Scientist: How does a nanobody grip a site where aromatic rings lie among charged groups, when every polar atom it buries needs a partner to replace water? The target is a NUDIX hydrolase from Gemmatimonadaceae, and both chains are numbered sequentially.

Target: MPHFTYVLALLFTEDRRRVVLMHKTRPAWQAGRVNALGGKLLPGESALDAARREVREEAGVDVATWEEFLVWDDPVYRMHAVRAFDAAAHGARTAEDQAVFLADAAALPPNVIDNLRWLVPLALDRDVAAPVAVRSAAPEGSGLTEPPPNG

Starting nanobody: QVQLVESGGGLVQAGGSLRLSCTASGRISSDLTMAWFRQAPGKERDRVSAIDLSTGSTWYHDSVKGRFTISRDNAKNTVYLQMNSLKPEDTAVYYCAASNDWNSIVYNKYDYWGQGTQVTVSS

Computed backbone of the complex, before any changes:
């Protein structure tokens, strides 16, 4: 069983042309970038319920129906990528401290976090059997912000 | 914003025990995840154990399961690593690491690091 679980939520308009994204101010390595909505699952919470809760908290809209399209596995954590196509996306607004906006799903902003450039097209590809399973890379590109100064 | 202070390293004979501590101070959020890493000479840094301070969920590398126990004292913003049945291959510098944001954790990034504490297990 995964020990730490997270959701990444892609909310599209009902016509699939736009996606709700967020201007990131934290963590530091994401500052000035654009990412999707999401968060940590609460104890006993499904990824689909977590997406509904996080989207309400971050974007101020209630979207009841979500579908998992990708599972991202790491030995320590699991991230569930989930999608929805819902007219409520048009009402998405900044409800917390990081700005929320609708973006063109076919022409993502140049400063999106790198994996959105393949996650968003994947979420839109209805010919792919969901969910897709991926694994995080070995930590050669590590999670380390900076190695300690001692050798 | 977050400072980490480790303690408890030392020299111990195989089969012995040590308890490491890591105290976080500064701007602590409810989303803090703390982890222990270790790096032996000539090897890459490996994850040893992790704990989510908000939920209490824990993780252990297979090589330490059943021997090491991570725990928390949230009143002190401190995590402990109880290391039992130590083996020479546990010899390494042990680092405490932490992140305030789930977005760092899912990219295998920890924003704050301690200076490390040496653990040496003699055969």

Colleague: All the structures and effects here are computed, with the binding interface assessed in predictions rather than measured. Each variant is built on the running best and compared with it.

Scientist: Take Y110F in the binder's CDR3, where the tyrosine has no stable target contact.

Colleague: It is predicted to bind more weakly. Phenylalanine finds no partner either, so the contacts don't explain why the hydroxyl matters.

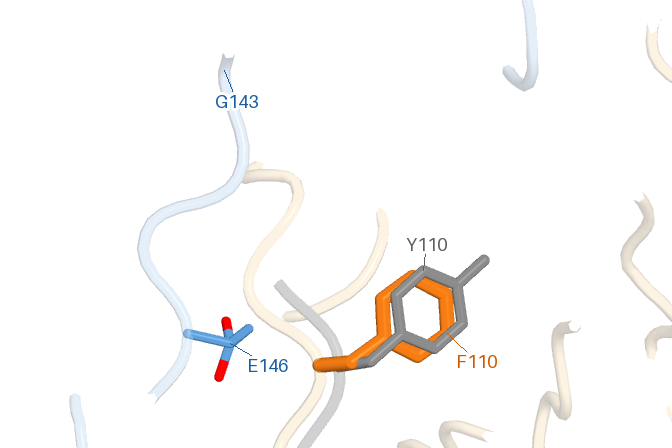
Y110F near target G143 and E146, with the old side chain gray, the new one orange and target residues blue. Throughout, dashed lines are the polar contacts of just the one model drawn; the text counts only contacts that most of the models share.

Scientist: What about D101M, I105K and K109V in CDR3? D101 forms a salt bridge with target R26, while I105 and K109 lie against target Y6 and W29.

Colleague: Together they are expected to reduce affinity sharply, and no reliable binding arrangement emerges. Removing an ion pair or putting charge against a ring could contribute, but the effects cannot be separated.

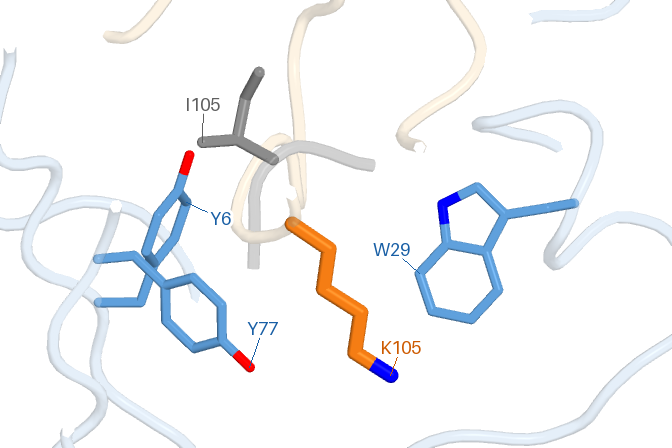
I105K with target Y6, W29 and Y77.

Scientist: And D111T? That CDR3 aspartate only grazes target P27 and W29.

Colleague: It comes out behind in the prediction. Threonine makes no lasting contact, and binder D52 loses its packing against target K40. New packing appears elsewhere, so the cause is unclear.

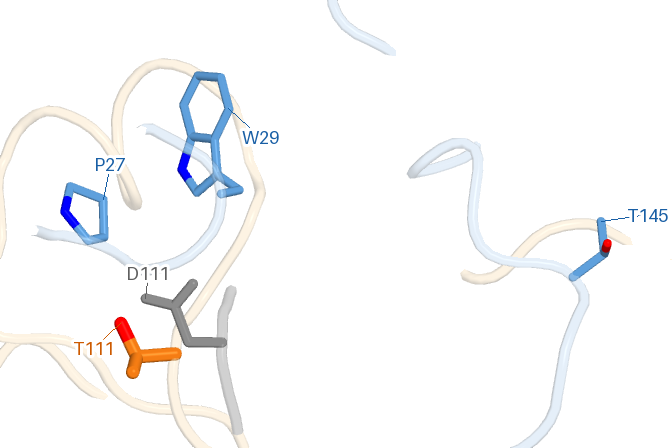
D111T with target P27, W29 and T145.

Scientist: In CDR2, T58 just brushes target F4. What does T58H do?

Colleague: It is computed to be unfavorable. The residue gains a backbone hydrogen bond to target H3, but binder N103 loses its bond to target N35, and other packing changes. Those disturbances may outweigh the gain.

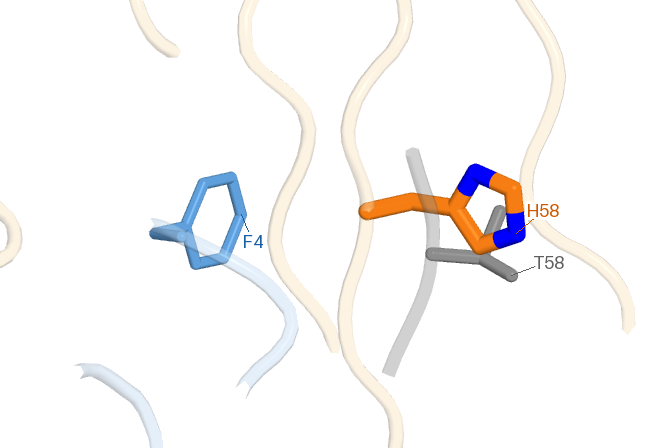
T58H beside target F4.

Scientist: How does K109D fare, reversing the charge that rests against target W29?

Colleague: It is predicted to impair binding severely, leaving no trustworthy pose. A short carboxylate probably suits the indole ring poorly, and target E146 may repel it.

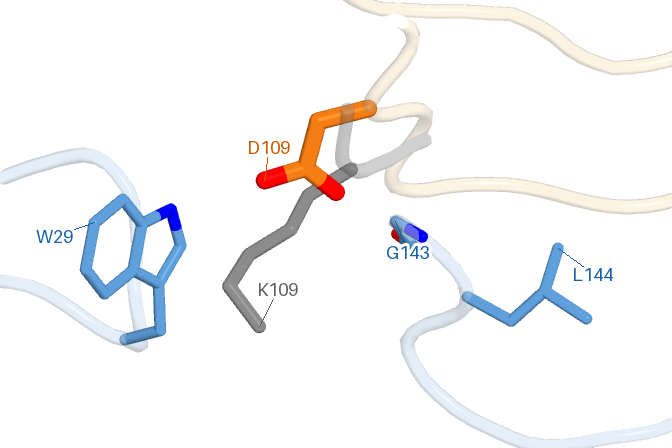
K109D laid onto the earlier pose, with target W29, G143 and L144.

Scientist: And K109R, at that same contact with target W29?

Colleague: It is expected to enhance affinity and becomes the running best. Arginine stays against W29 and adds a salt bridge to target E146. Its flat, positive guanidinium group plausibly suits both ring and acid.

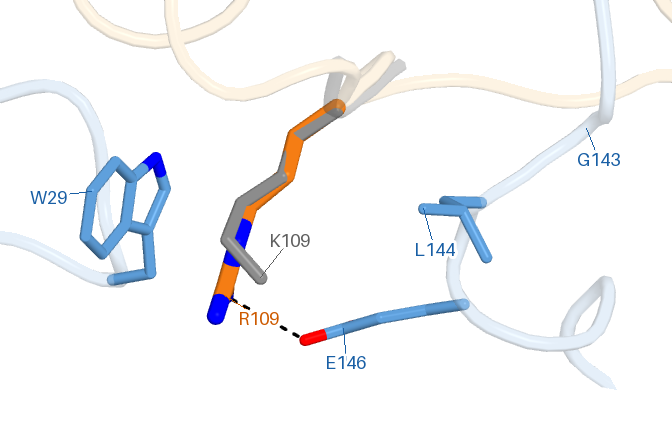
K109R with target W29, G143, L144 and E146.

Scientist: Consider D31G, T58S and S104N, one in each CDR. D31 pairs with target K40, T58 skims target P2 and F4, and S104 hydrogen-bonds to target W29.

Colleague: That variant falls far behind in the prediction. N104 keeps the bond and touches target P27, but G31 and S58 have no stable contacts. Losing the K40 salt bridge without replacement may hurt, though no mutation is isolated.

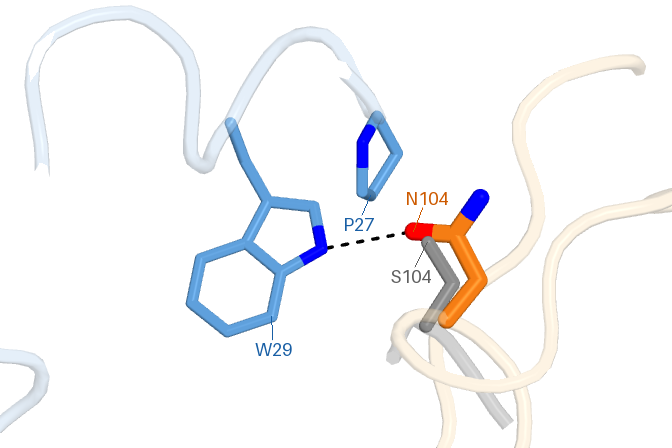
S104N with target P27 and W29.

Scientist: What of N103Q in CDR3? The asparagine rests against target P27 and hydrogen-bonds to target Q30 and N35.

Colleague: It is predicted to bind much more tightly and joins K109R in the running best. Glutamine still bonds to Q30 and N35 and also reaches target K24. The extra methylene probably lets its amide serve more partners.

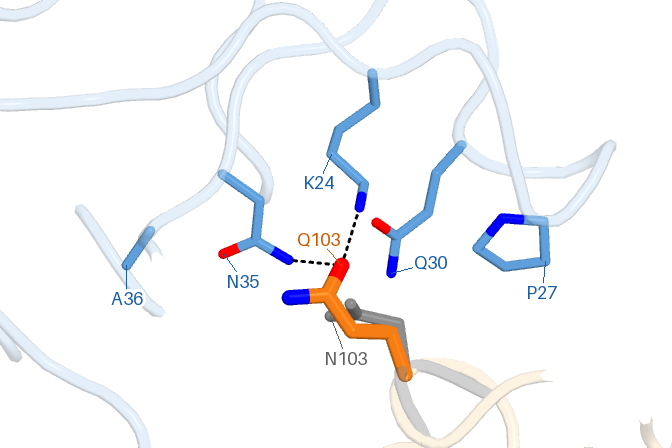
N103Q with target K24, P27, Q30, N35 and A36.

Scientist: N100, also in CDR3, has no persistent target contact. What happens with N100D?

Colleague: It is computed to be strongly unfavorable. Aspartate makes no stable contact either, so the interface offers no explanation.

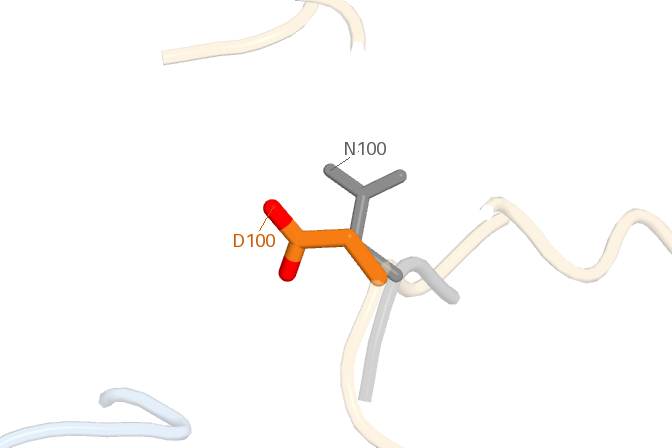
N100D, with no target residue close enough to draw.

Scientist: And T33D in CDR1, where threonine lightly touches target F4 and Y6?

Colleague: It is expected to reduce affinity. D33 hydrogen-bonds to Y6 and forms a salt bridge with target K40, but binder D31 and S54 lose their bonds to that lysine. The new acid may merely displace existing partners.

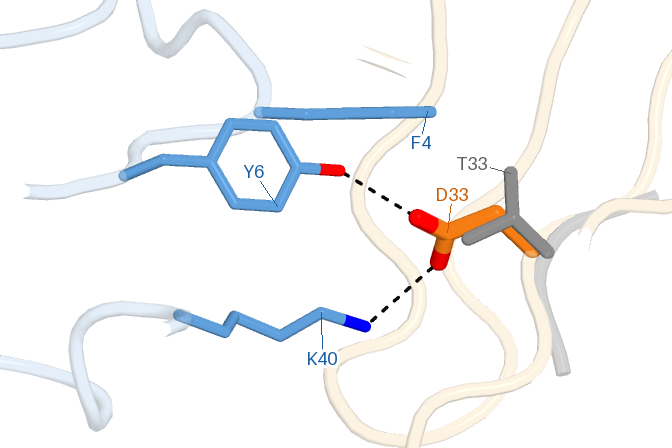
T33D with target F4, Y6 and K40.

Scientist: Suppose we combine S29N in CDR1, D52E in CDR2 and N100D. Only D52 has stable contacts, lying against target F4 and pairing with target K40.

Colleague: The combination is predicted to bind more weakly. E52 hydrogen-bonds to target Y6, while N29 and D100 find no partners. Both binder positions 31 and 52 lose their K40 salt bridges, a possible cause.

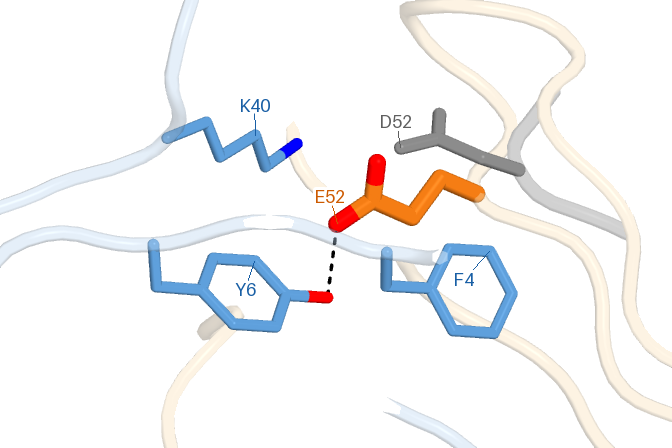
D52E with target F4, Y6 and K40.

Scientist: What about D52E with S57Q and W102Y? D52 pairs with target K40, S57 in CDR2 meets target F4, and W102 in CDR3 covers target Y6, G38 and G39.

Colleague: A large loss of affinity is expected. E52 keeps the salt bridge, and Q57 and Y102 bond to the target backbone at H3 and G39. However, packing against F4 and G38 is lost at these positions, and polar bonds may not compensate.

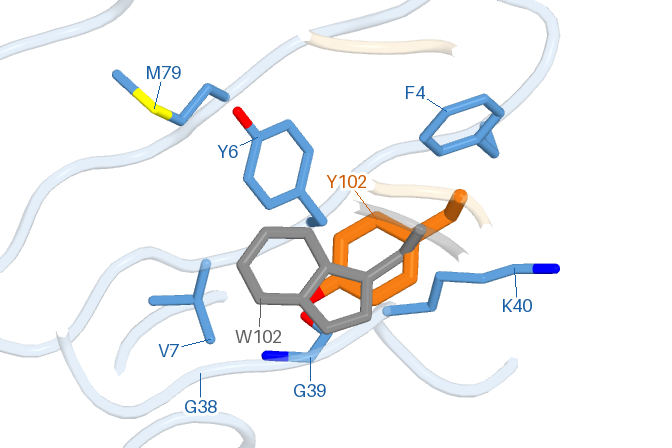
W102Y with target F4, Y6, G38, G39, K40 and M79.

Scientist: How about S57L, I105L and N108D? The original residues touch target F4, Y6 and L144, respectively.

Colleague: They come out well behind in the prediction. Both leucines retain their partners, but D108 only skims the target around L144, and the pose shifts. Altered shape or added charge could be responsible.

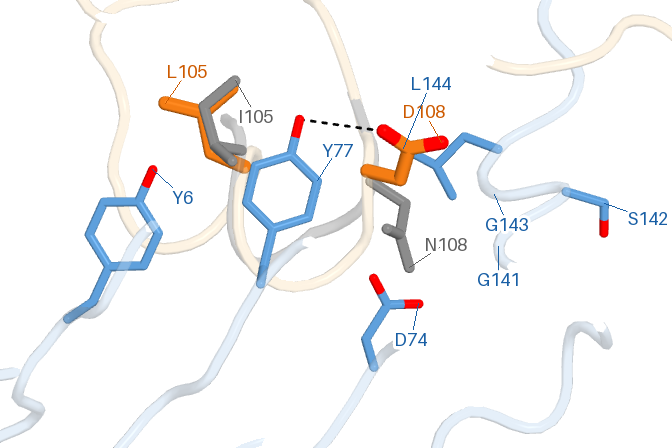
N108D and I105L with target Y6, D74, Y77 and G141 through L144.

Scientist: And D52E alone, changing that contact with target F4 and K40?

Colleague: It is predicted to impair binding. Glutamate keeps both contacts and adds a hydrogen bond to target Y6. Binder D46 ends up near target E140, so repulsion might offset the gain.

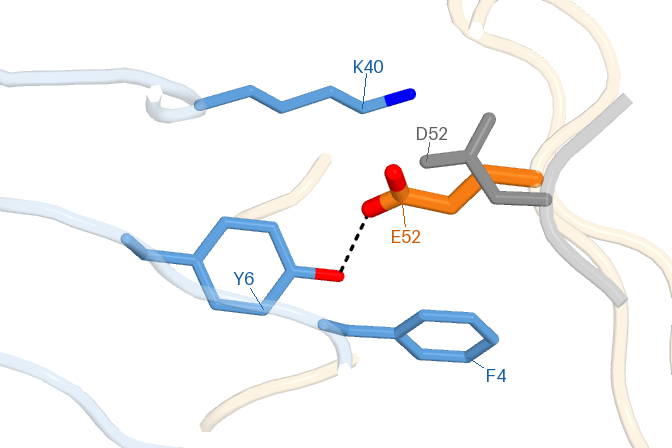
D52E alone with target F4, Y6 and K40.

Scientist: Take V106E, Y107A and N108D in CDR3. V106 nestles among target Y6, Y77 and M79, Y107 contacts target W29, I113 and N115, and N108 touches target L144.

Colleague: This is computed to be highly unfavorable, with no dependable pose. Placing an acid among nonpolar groups while deleting a ring probably undermines the loop's packing, though individual contributions are unknown.

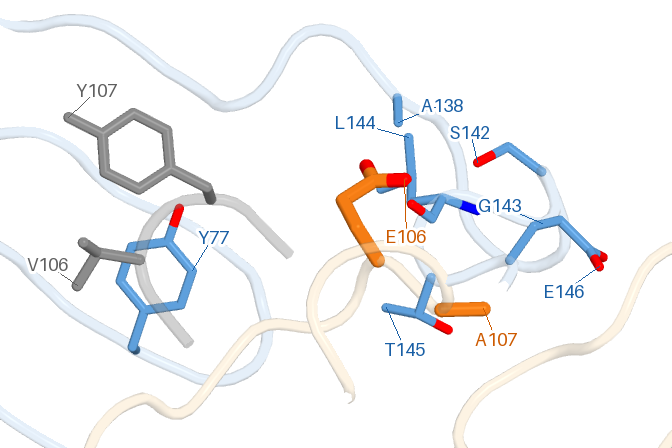
Y107A and V106E laid onto the earlier pose, with target Y77, A138 and S142 through E146.

Scientist: What about T33D, D52E and N100D together? T33 grazes target F4 and Y6, D52 pairs with target K40, and N100 has no stable partner.

Colleague: This variant is predicted to improve binding and becomes the running best. The pose shifts, D33 takes over the K40 salt bridge, and E52 hydrogen-bonds to target Y6. D100 makes a backbone hydrogen bond with target R26, while binder D101 gains a salt bridge to target K24. Each mutation alone is unfavorable in the prediction, so the benefit seems to depend on their settling into a new arrangement together.

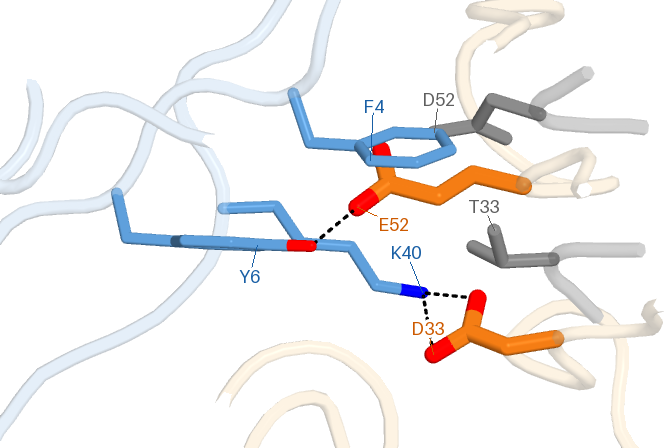
D52E and T33D with target F4, Y6 and K40.

Scientist: Which design is best overall?

Colleague: That one, carrying T33D, D52E, N100D, N103Q and K109R. It is predicted to bind far more tightly than the start, with a confidently modelled interface.

Final nanobody: QVQLVESGGGLVQAGGSLRLSCTASGRISSDLDMAWFRQAPGKERDRVSAIELSTGSTWYHDSVKGRFTISRDNAKNTVYLQMNSLKPEDTAVYYCAASDDWQSIVYNRYDYWGQGTQVTVSS

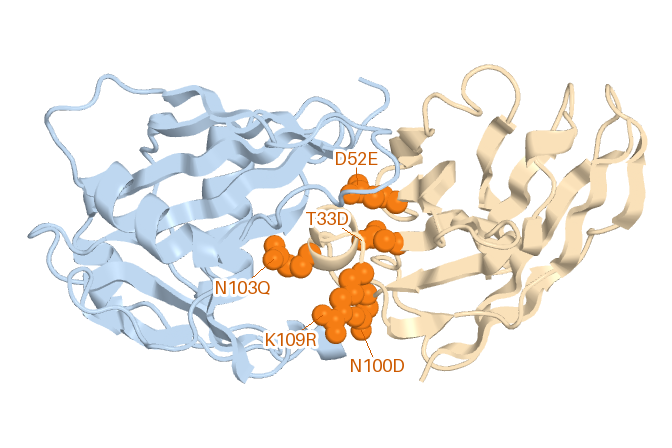
The final complex, with the target pale blue, the binder pale orange and side chains that differ from the start shown as orange spheres.

Scientist: So what does this target want from a binder?

Colleague: The predictions favor aromatic and aliphatic cover for its rings: binder W59 against target F4, binder W102, I105 and V106 around target Y6, and binder Y107 against target W29. Much of that evidence comes from contacts and combined mutations. Single mutations support glutamine at binder position 103, bonding to target Q30 and N35, and arginine at 109, against target W29, although its E146 salt bridge is absent from the final model.

They also favor well-placed acids, with binder D33 facing target K40 and binder D101 facing target K24 and R26. The acids D33, E52 and D100 are favored as a set. Avoid introducing them singly, making position 109 acidic, or trading CDR3's nonpolar contacts for charge. Even lightly engaged binder residues such as T58, Y110 and D111 are best kept, as their tested replacements are predicted to weaken binding.